# Designing a nanobody against an Xre family regulator

The target is an Xre family transcriptional regulator from Monoglobus pectinilyticus.

Target sequence: MINKNNQQIIKTVLSEILLSKRKEYKLTQEAMAHKCHITCRSYVNLENAVSIPSTPTFINILIICDIDPGEFIKKLKNAGDYT

Starting nanobody, numbered sequentially along the chain: QVQLVESGGGLVQAGGSLRLSCAVSGRTGPISGMGWFRQAPGKEREFVATISRVLGRTLYADSVKGRFTISRDTAKNMVFLQMNSLKIEDTALYYCAVSRVPVNDDSDPVAAMDYWGQGTQVTVSS

The predicted pose of the binder on its target:
Amino acid sequence: MINKNNQQIIKTVLSEILLSKRKEYKLTQEAMAHKCHITCRSYVNLENAVSIPSTPTFINILIICDIDPGEFIKKLKNAGDYT
Amino acid sequence: QVQLVESGGGLVQAGGSLRLSCAVSGRTGPISGMGWFRQAPGKEREFVATISRVLGRTLYADSVKGRFTISRDTAKNMVFLQMNSLKIEDTALYYCAVSRVPVNDDSDPVAAMDYWGQGTQVTVSS
Repeated sequence: MINKNNQQIIKTVLSEILLSKRKEYKLTQEAMAHKCHITCRSYVNLENAVSIPSTPTFINILIICDIDPGEFIKKLKNAGDYT
Repeated sequence: QVQLVESGGGLVQAGGSLRLSCAVSGRTGPISGMGWFRQAPGKEREFVATISRVLGRTLYADSVKGRFTISRDTAKNMVFLQMNSLKIEDTALYYCAVSRVPVNDDSDPVAAMDYWGQGTQVTVSS
């Protein structure tokens, strides 16, 4: 579960969901970062699939952006063996 | 090695339709953005359409909205472009491309692509 491929899949899935939510809210990356209580640089890294958030940050993002954890896990499973 | 192979190009009359296919093979790592781009002689490569792998979010160039439809088959690592109501201006070499990041309308989609195919020719005649 924590190998390199799984980390990249998490980055990809979260980045797509965050981009989708930001466009739904009609926000800039800076405003989205403010909404999520993180720096703009940290948000941009998440949206570009560069980083994985810490567990507390991830939980806050799920709550703040109304992301269903069950749907997130489902998307991870569907994306899990792309290559 | 990574390989993107386009197919489905050809000669078609204006008003006609074509369906392009792109098969992605090799070790790309996780892919998010998949798309079609085109280059007419003497012009720069331009964005046509993209689709995201996970959510299926689409973006279209204004010049093709309502006429072209992008889709994908994630199980087969394929991306498709259905081109309807073709115009002479659609004549170009069409490229498939993929990226590791989701494509957004805040930036240039061409710059976001990591891997490119060799292209398939679409020629629209009057």

All structures and binding outcomes here are computer predictions, not measurements.

## CDR2 and CDR3 along the target's helices

What do S52T, V54I and R57Y do together in CDR2? The candidate comes out behind the starting design in the prediction. T52 keeps serine's hydrogen bond to target E16 and adds packing there. I54 still meets target V13 and E16 but trades K75 for A79. R57 only grazes target L19 and K23, while Y57 rests against K23. These contacts do not explain the setback, and the start remains the working design.

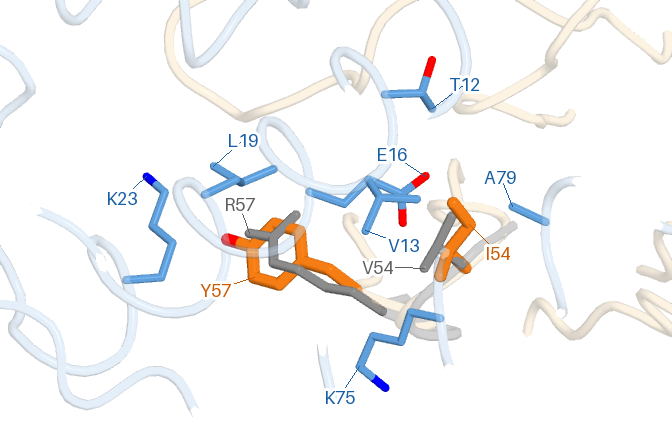
V54I and R57Y near target V13, E16, K23 and A79, with old side chains gray, new ones orange and target residues blue. Each close-up shows one of several predicted models, with close polar atoms joined by dashes; the text follows the consensus of the predictions, so the two can differ.

How does D105E, a longer acid in CDR3, fare? The prediction is about level, and D105 stays. Aspartate forms a salt bridge with target K23, whereas glutamate only packs against it, so this bridge may be dispensable.

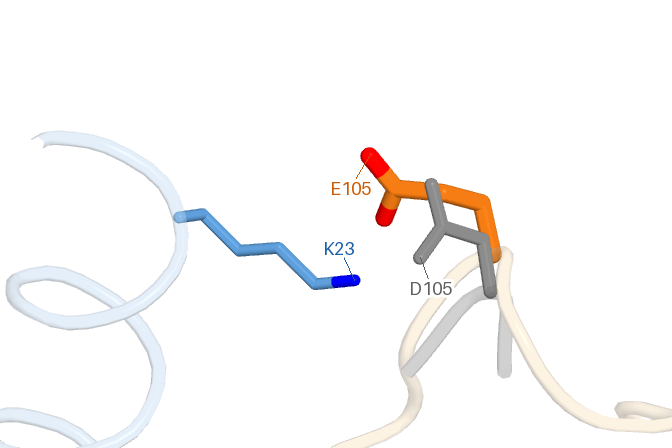
D105E beside target K23.

## CDR1 and its partner loops

What happens with G29F in CDR1? It comes out neither ahead nor behind and is not kept. Glycine has no lasting target contact, and the new ring merely brushes target Q8, apparently too little to matter.

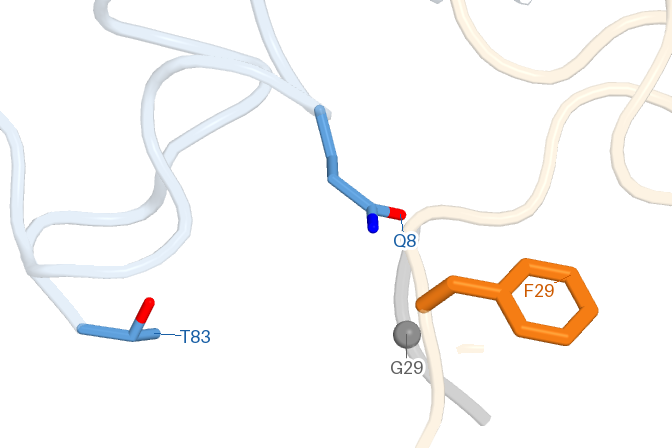
G29F with target Q8 and T83.

What about G29Y together with V103M and D105Y in CDR3? This candidate falls far behind in the prediction. Originally, G29 makes no steady contact, V103 skims target L19, and D105 pairs with target K23. The mutations add bulk and remove a charge, but the model cannot place the candidate reliably, so the cause is unresolved.

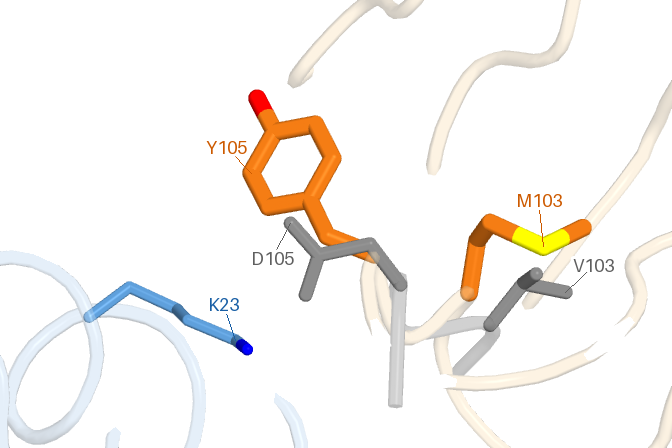
D105Y and V103M with target K23.

How does N104R do alone in CDR3? It comes out behind, and N104 stays. Asparagine lies against target L19, while the arginine version has no dependable modelled position. A long, positive side chain may be poorly suited so near target R22 and K23.

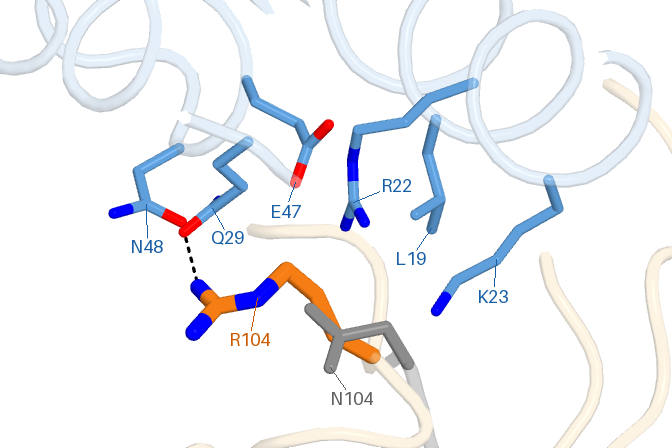
N104R among target L19, R22, K23 and E47.

And T28R, an arginine in CDR1? The prediction is essentially unchanged. Neither side chain holds a contact with the target, which probably explains the indifference. The working design keeps T28.

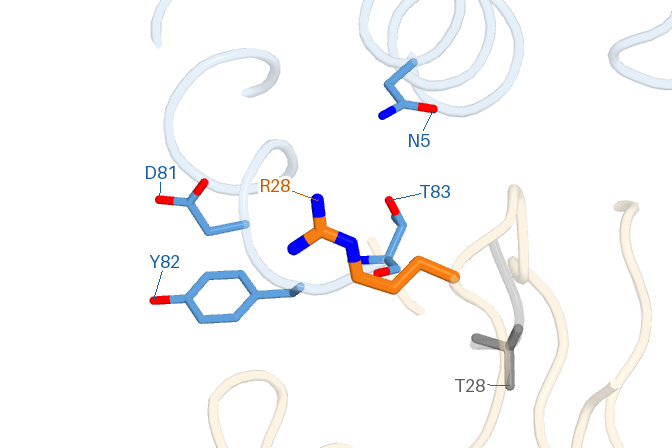
T28R with target N5, D81, Y82 and T83.

What follows from T28I and S32D in CDR1, plus R57Y? The candidate lands far behind in the prediction. Of the original residues, S32 has the clearest role, hydrogen-bonding to target E16 and packing against it. An aspartate could repel that glutamate, but with no trustworthy pose and other mutations present, this is only an inference.

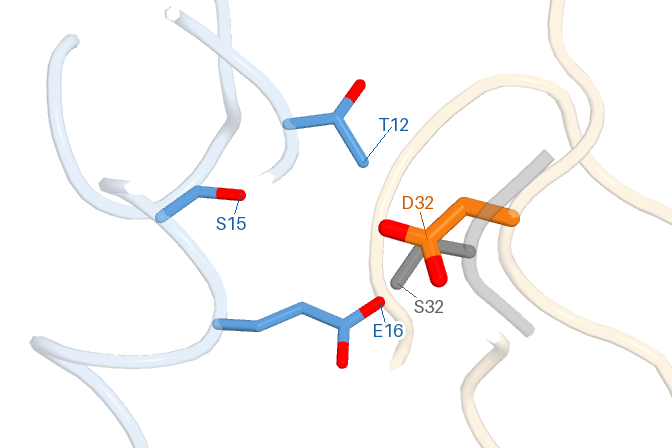
S32D near target T12, S15 and E16.

How do I31D, V54L and D105S fare, one in each CDR? They too come out far behind. In the working design, I31 grazes target T12, V54 nestles against target V13, E16 and K75, and D105 bridges to target K23. That bridge is impossible for serine, and leucine branches differently from valine, but the uncertain pose singles out neither.

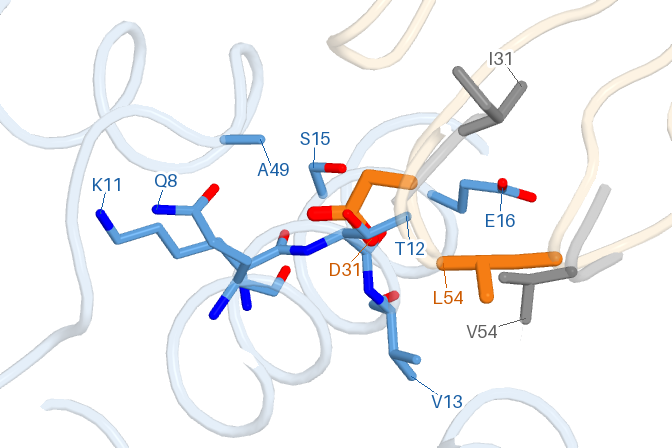
V54L and I31D near target T12, V13 and E16, with the variant laid onto the earlier design's pose.

What does G29F do when paired with P30I? The pair comes out ahead in the prediction and enters the working design. Where glycine had no steady contact, F29 now lies against target N5, Q8 and I9, and I30 takes over proline's packing on Q8. Since G29F alone changed little, replacing the rigid proline may let the ring settle onto the helix. P30I is not tested by itself.

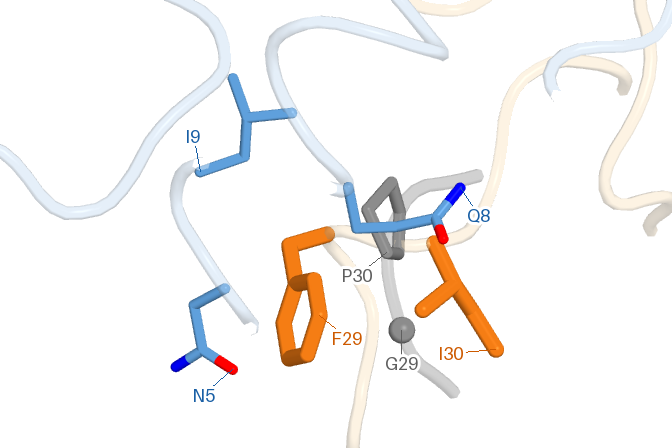
G29F and P30I against target N5, Q8 and I9, with the old binder laid onto the new pose.

## Around target E16

What is the effect of S52D, V54E and L55W in CDR2? The prediction puts this candidate far behind the working design. Binder S52 hydrogen-bonds to target E16, as do the backbones of V54 and L55, and L55 also packs against target I17 and K75. No reliable pose emerges after mutation. Acids beside E16 could repel it, and tryptophan may be too large.

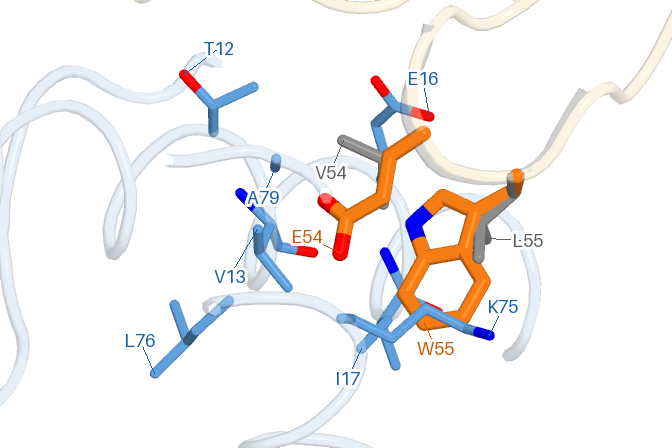
V54E and L55W near target V13, E16, I17 and K75, with the variant laid onto the earlier design's pose.

How about S32Y with R100E and P102Y in CDR3? Again the candidate comes out far behind. Binder S32 bonds to target E16, P102 fits against target S15, E16 and L19, and R100 just reaches target A49. Tyrosines might crowd the space around E16, though the charge reversal could also matter, and the new pose is too uncertain to tell.

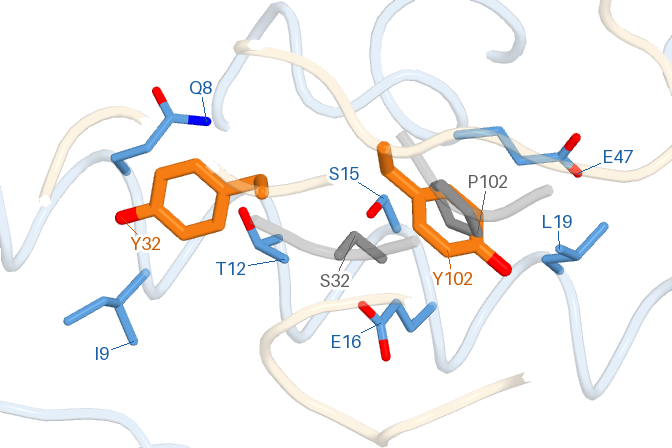
P102Y and S32Y near target T12, S15, E16 and L19.

Where do S32R, V54L and L55V leave the design? They leave it far behind in the prediction, so none is kept. All the original residues contact target E16, and the model finds no convincing placement for their replacements. Arginine could in principle pair with glutamate, but its size or the reshaped CDR2 side chains may spoil the fit.

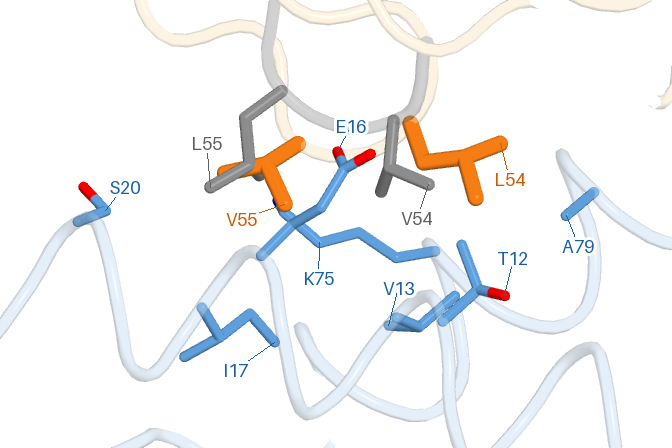
V54L and L55V near target V13, E16, I17 and K75.

## Target N48 and the CDR2 contacts

What does V101R do in CDR3? It comes out ahead in the prediction and joins the working design. Both side chains pack against target N48, and binder S52 now also packs against target E16. Arginine may suit the polar surface at N48 better than valine, although no new salt bridge or hydrogen bond accounts for the gain.

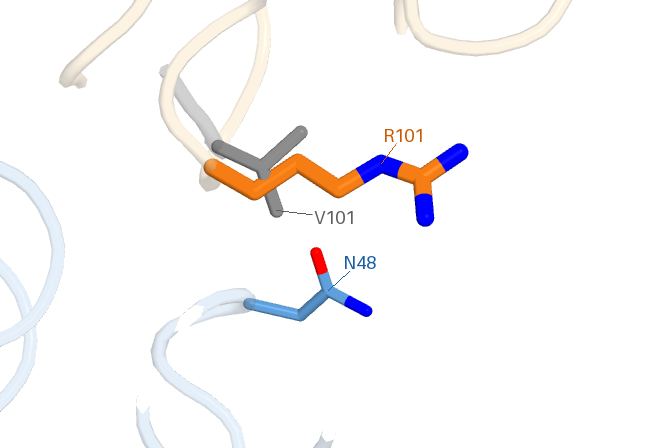
V101R beside target N48.

How does R57Y fare on its own? This candidate drops behind in the prediction, so R57 stays. Arginine lightly touches target L19 and K23, while tyrosine holds no steady contact here. Yet tyrosine did reach K23 in an earlier candidate that also trailed, so lost contact is at best a partial explanation.

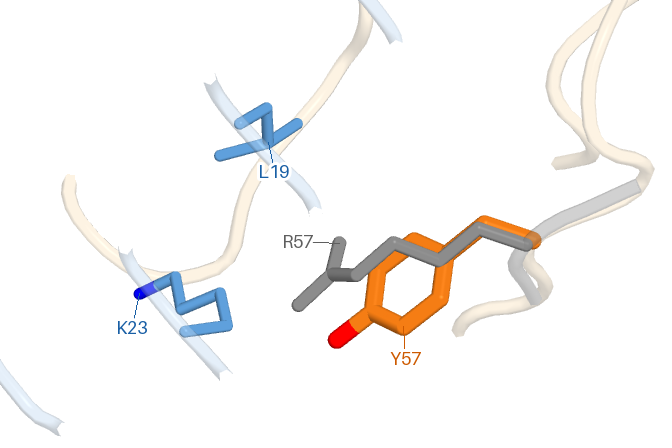
R57Y near target L19 and K23.

What comes of V54I with N104S and S107Y in CDR3? The candidate comes out ahead and becomes the working design. I54 retains valine's contacts and extends to target T12 and A79, plausibly filling the site more fully. S104 packs against target L19 as asparagine did, and Y107 brushes target N48 where serine had no steady contact. The gain comes despite binder D106 moving near the like charge of target E47, and no single mutation can claim it.

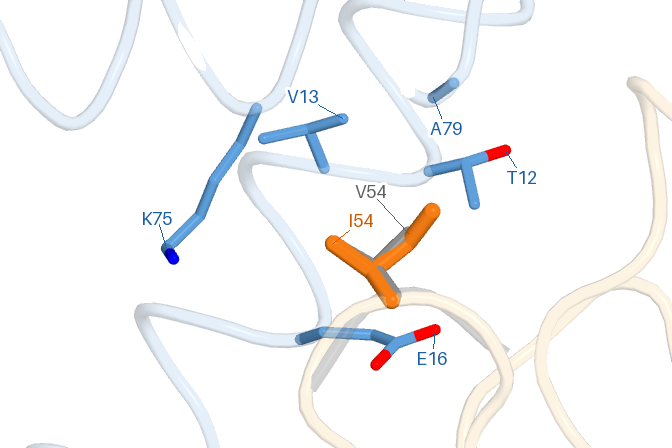
V54I among target T12, V13, E16, K75 and A79.

What about S52T with R100K and A112I in CDR3? The prediction places this candidate ahead, and all its mutations are kept. T52 hydrogen-bonds to and packs against target E16, just as serine does. K100 grazes target A49 as arginine did, and position 112 still has no steady target contact. The contacts offer no explanation for the improvement.

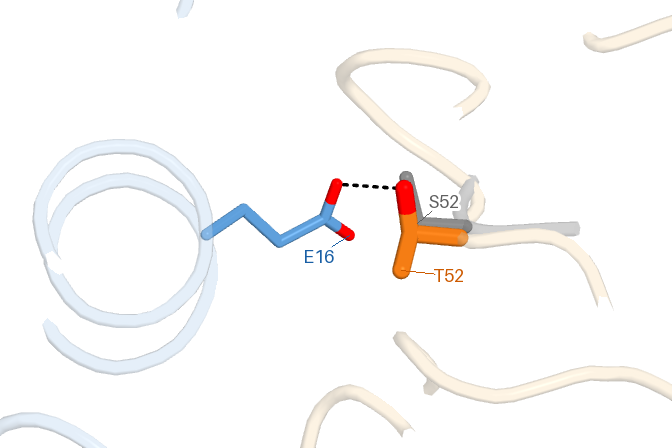
S52T beside target E16.

## What this target wants from a binder

The best design carries G29F, P30I, S52T, V54I, R100K, V101R, N104S, S107Y and A112I. It comes out far ahead of the start in the prediction, with a confidently modelled interface.

Final sequence: QVQLVESGGGLVQAGGSLRLSCAVSGRTFIISGMGWFRQAPGKEREFVATITRILGRTLYADSVKGRFTISRDTAKNMVFLQMNSLKIEDTALYYCAVSKRPVSDDYDPVAIMDYWGQGTQVTVSS

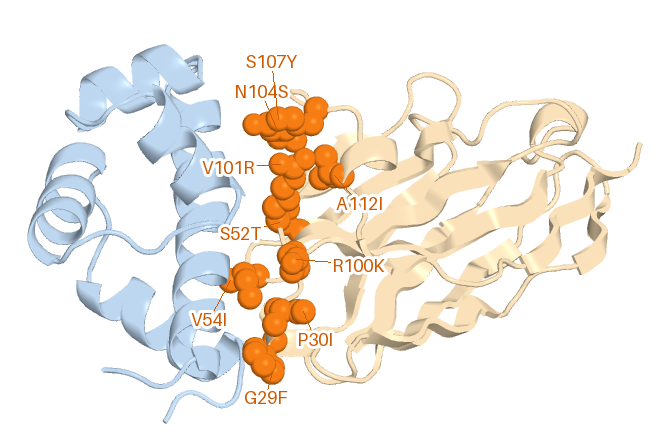
The whole final complex, with the target pale blue, the binder pale orange and side chains that differ from the start as orange spheres.

The predictions favor a close fit around target E16. Small hydroxyl side chains at binder positions 32 and 52 hydrogen-bond to it, as does the backbone of binder residues 53 to 55. Nonpolar I54 and L55 cover the neighboring surface, including target V13, I17 and K75, while binder P102 lies against target S15, E16 and L19.

Farther out, the predictions favor an aromatic F29 paired with I30 against target N5, Q8 and I9. They favor arginine over valine at binder 101, beside target N48, and arginine over tyrosine at binder 57, which ends up packed against target L19 and K23. A compact polar residue suits binder 104. Binder D105 and D106 complement the positive patch of target R22 and K23, though glutamate is tolerated at 105. In the final model, binder Y107 hydrogen-bonds to target Q29 and N48.

The clearest mutations to avoid are N104R and R57Y, each predicted to do worse on its own. Acids or bulky side chains around target E16, and leucine at binder 54, also look unfavorable, but that evidence comes only from combined mutations.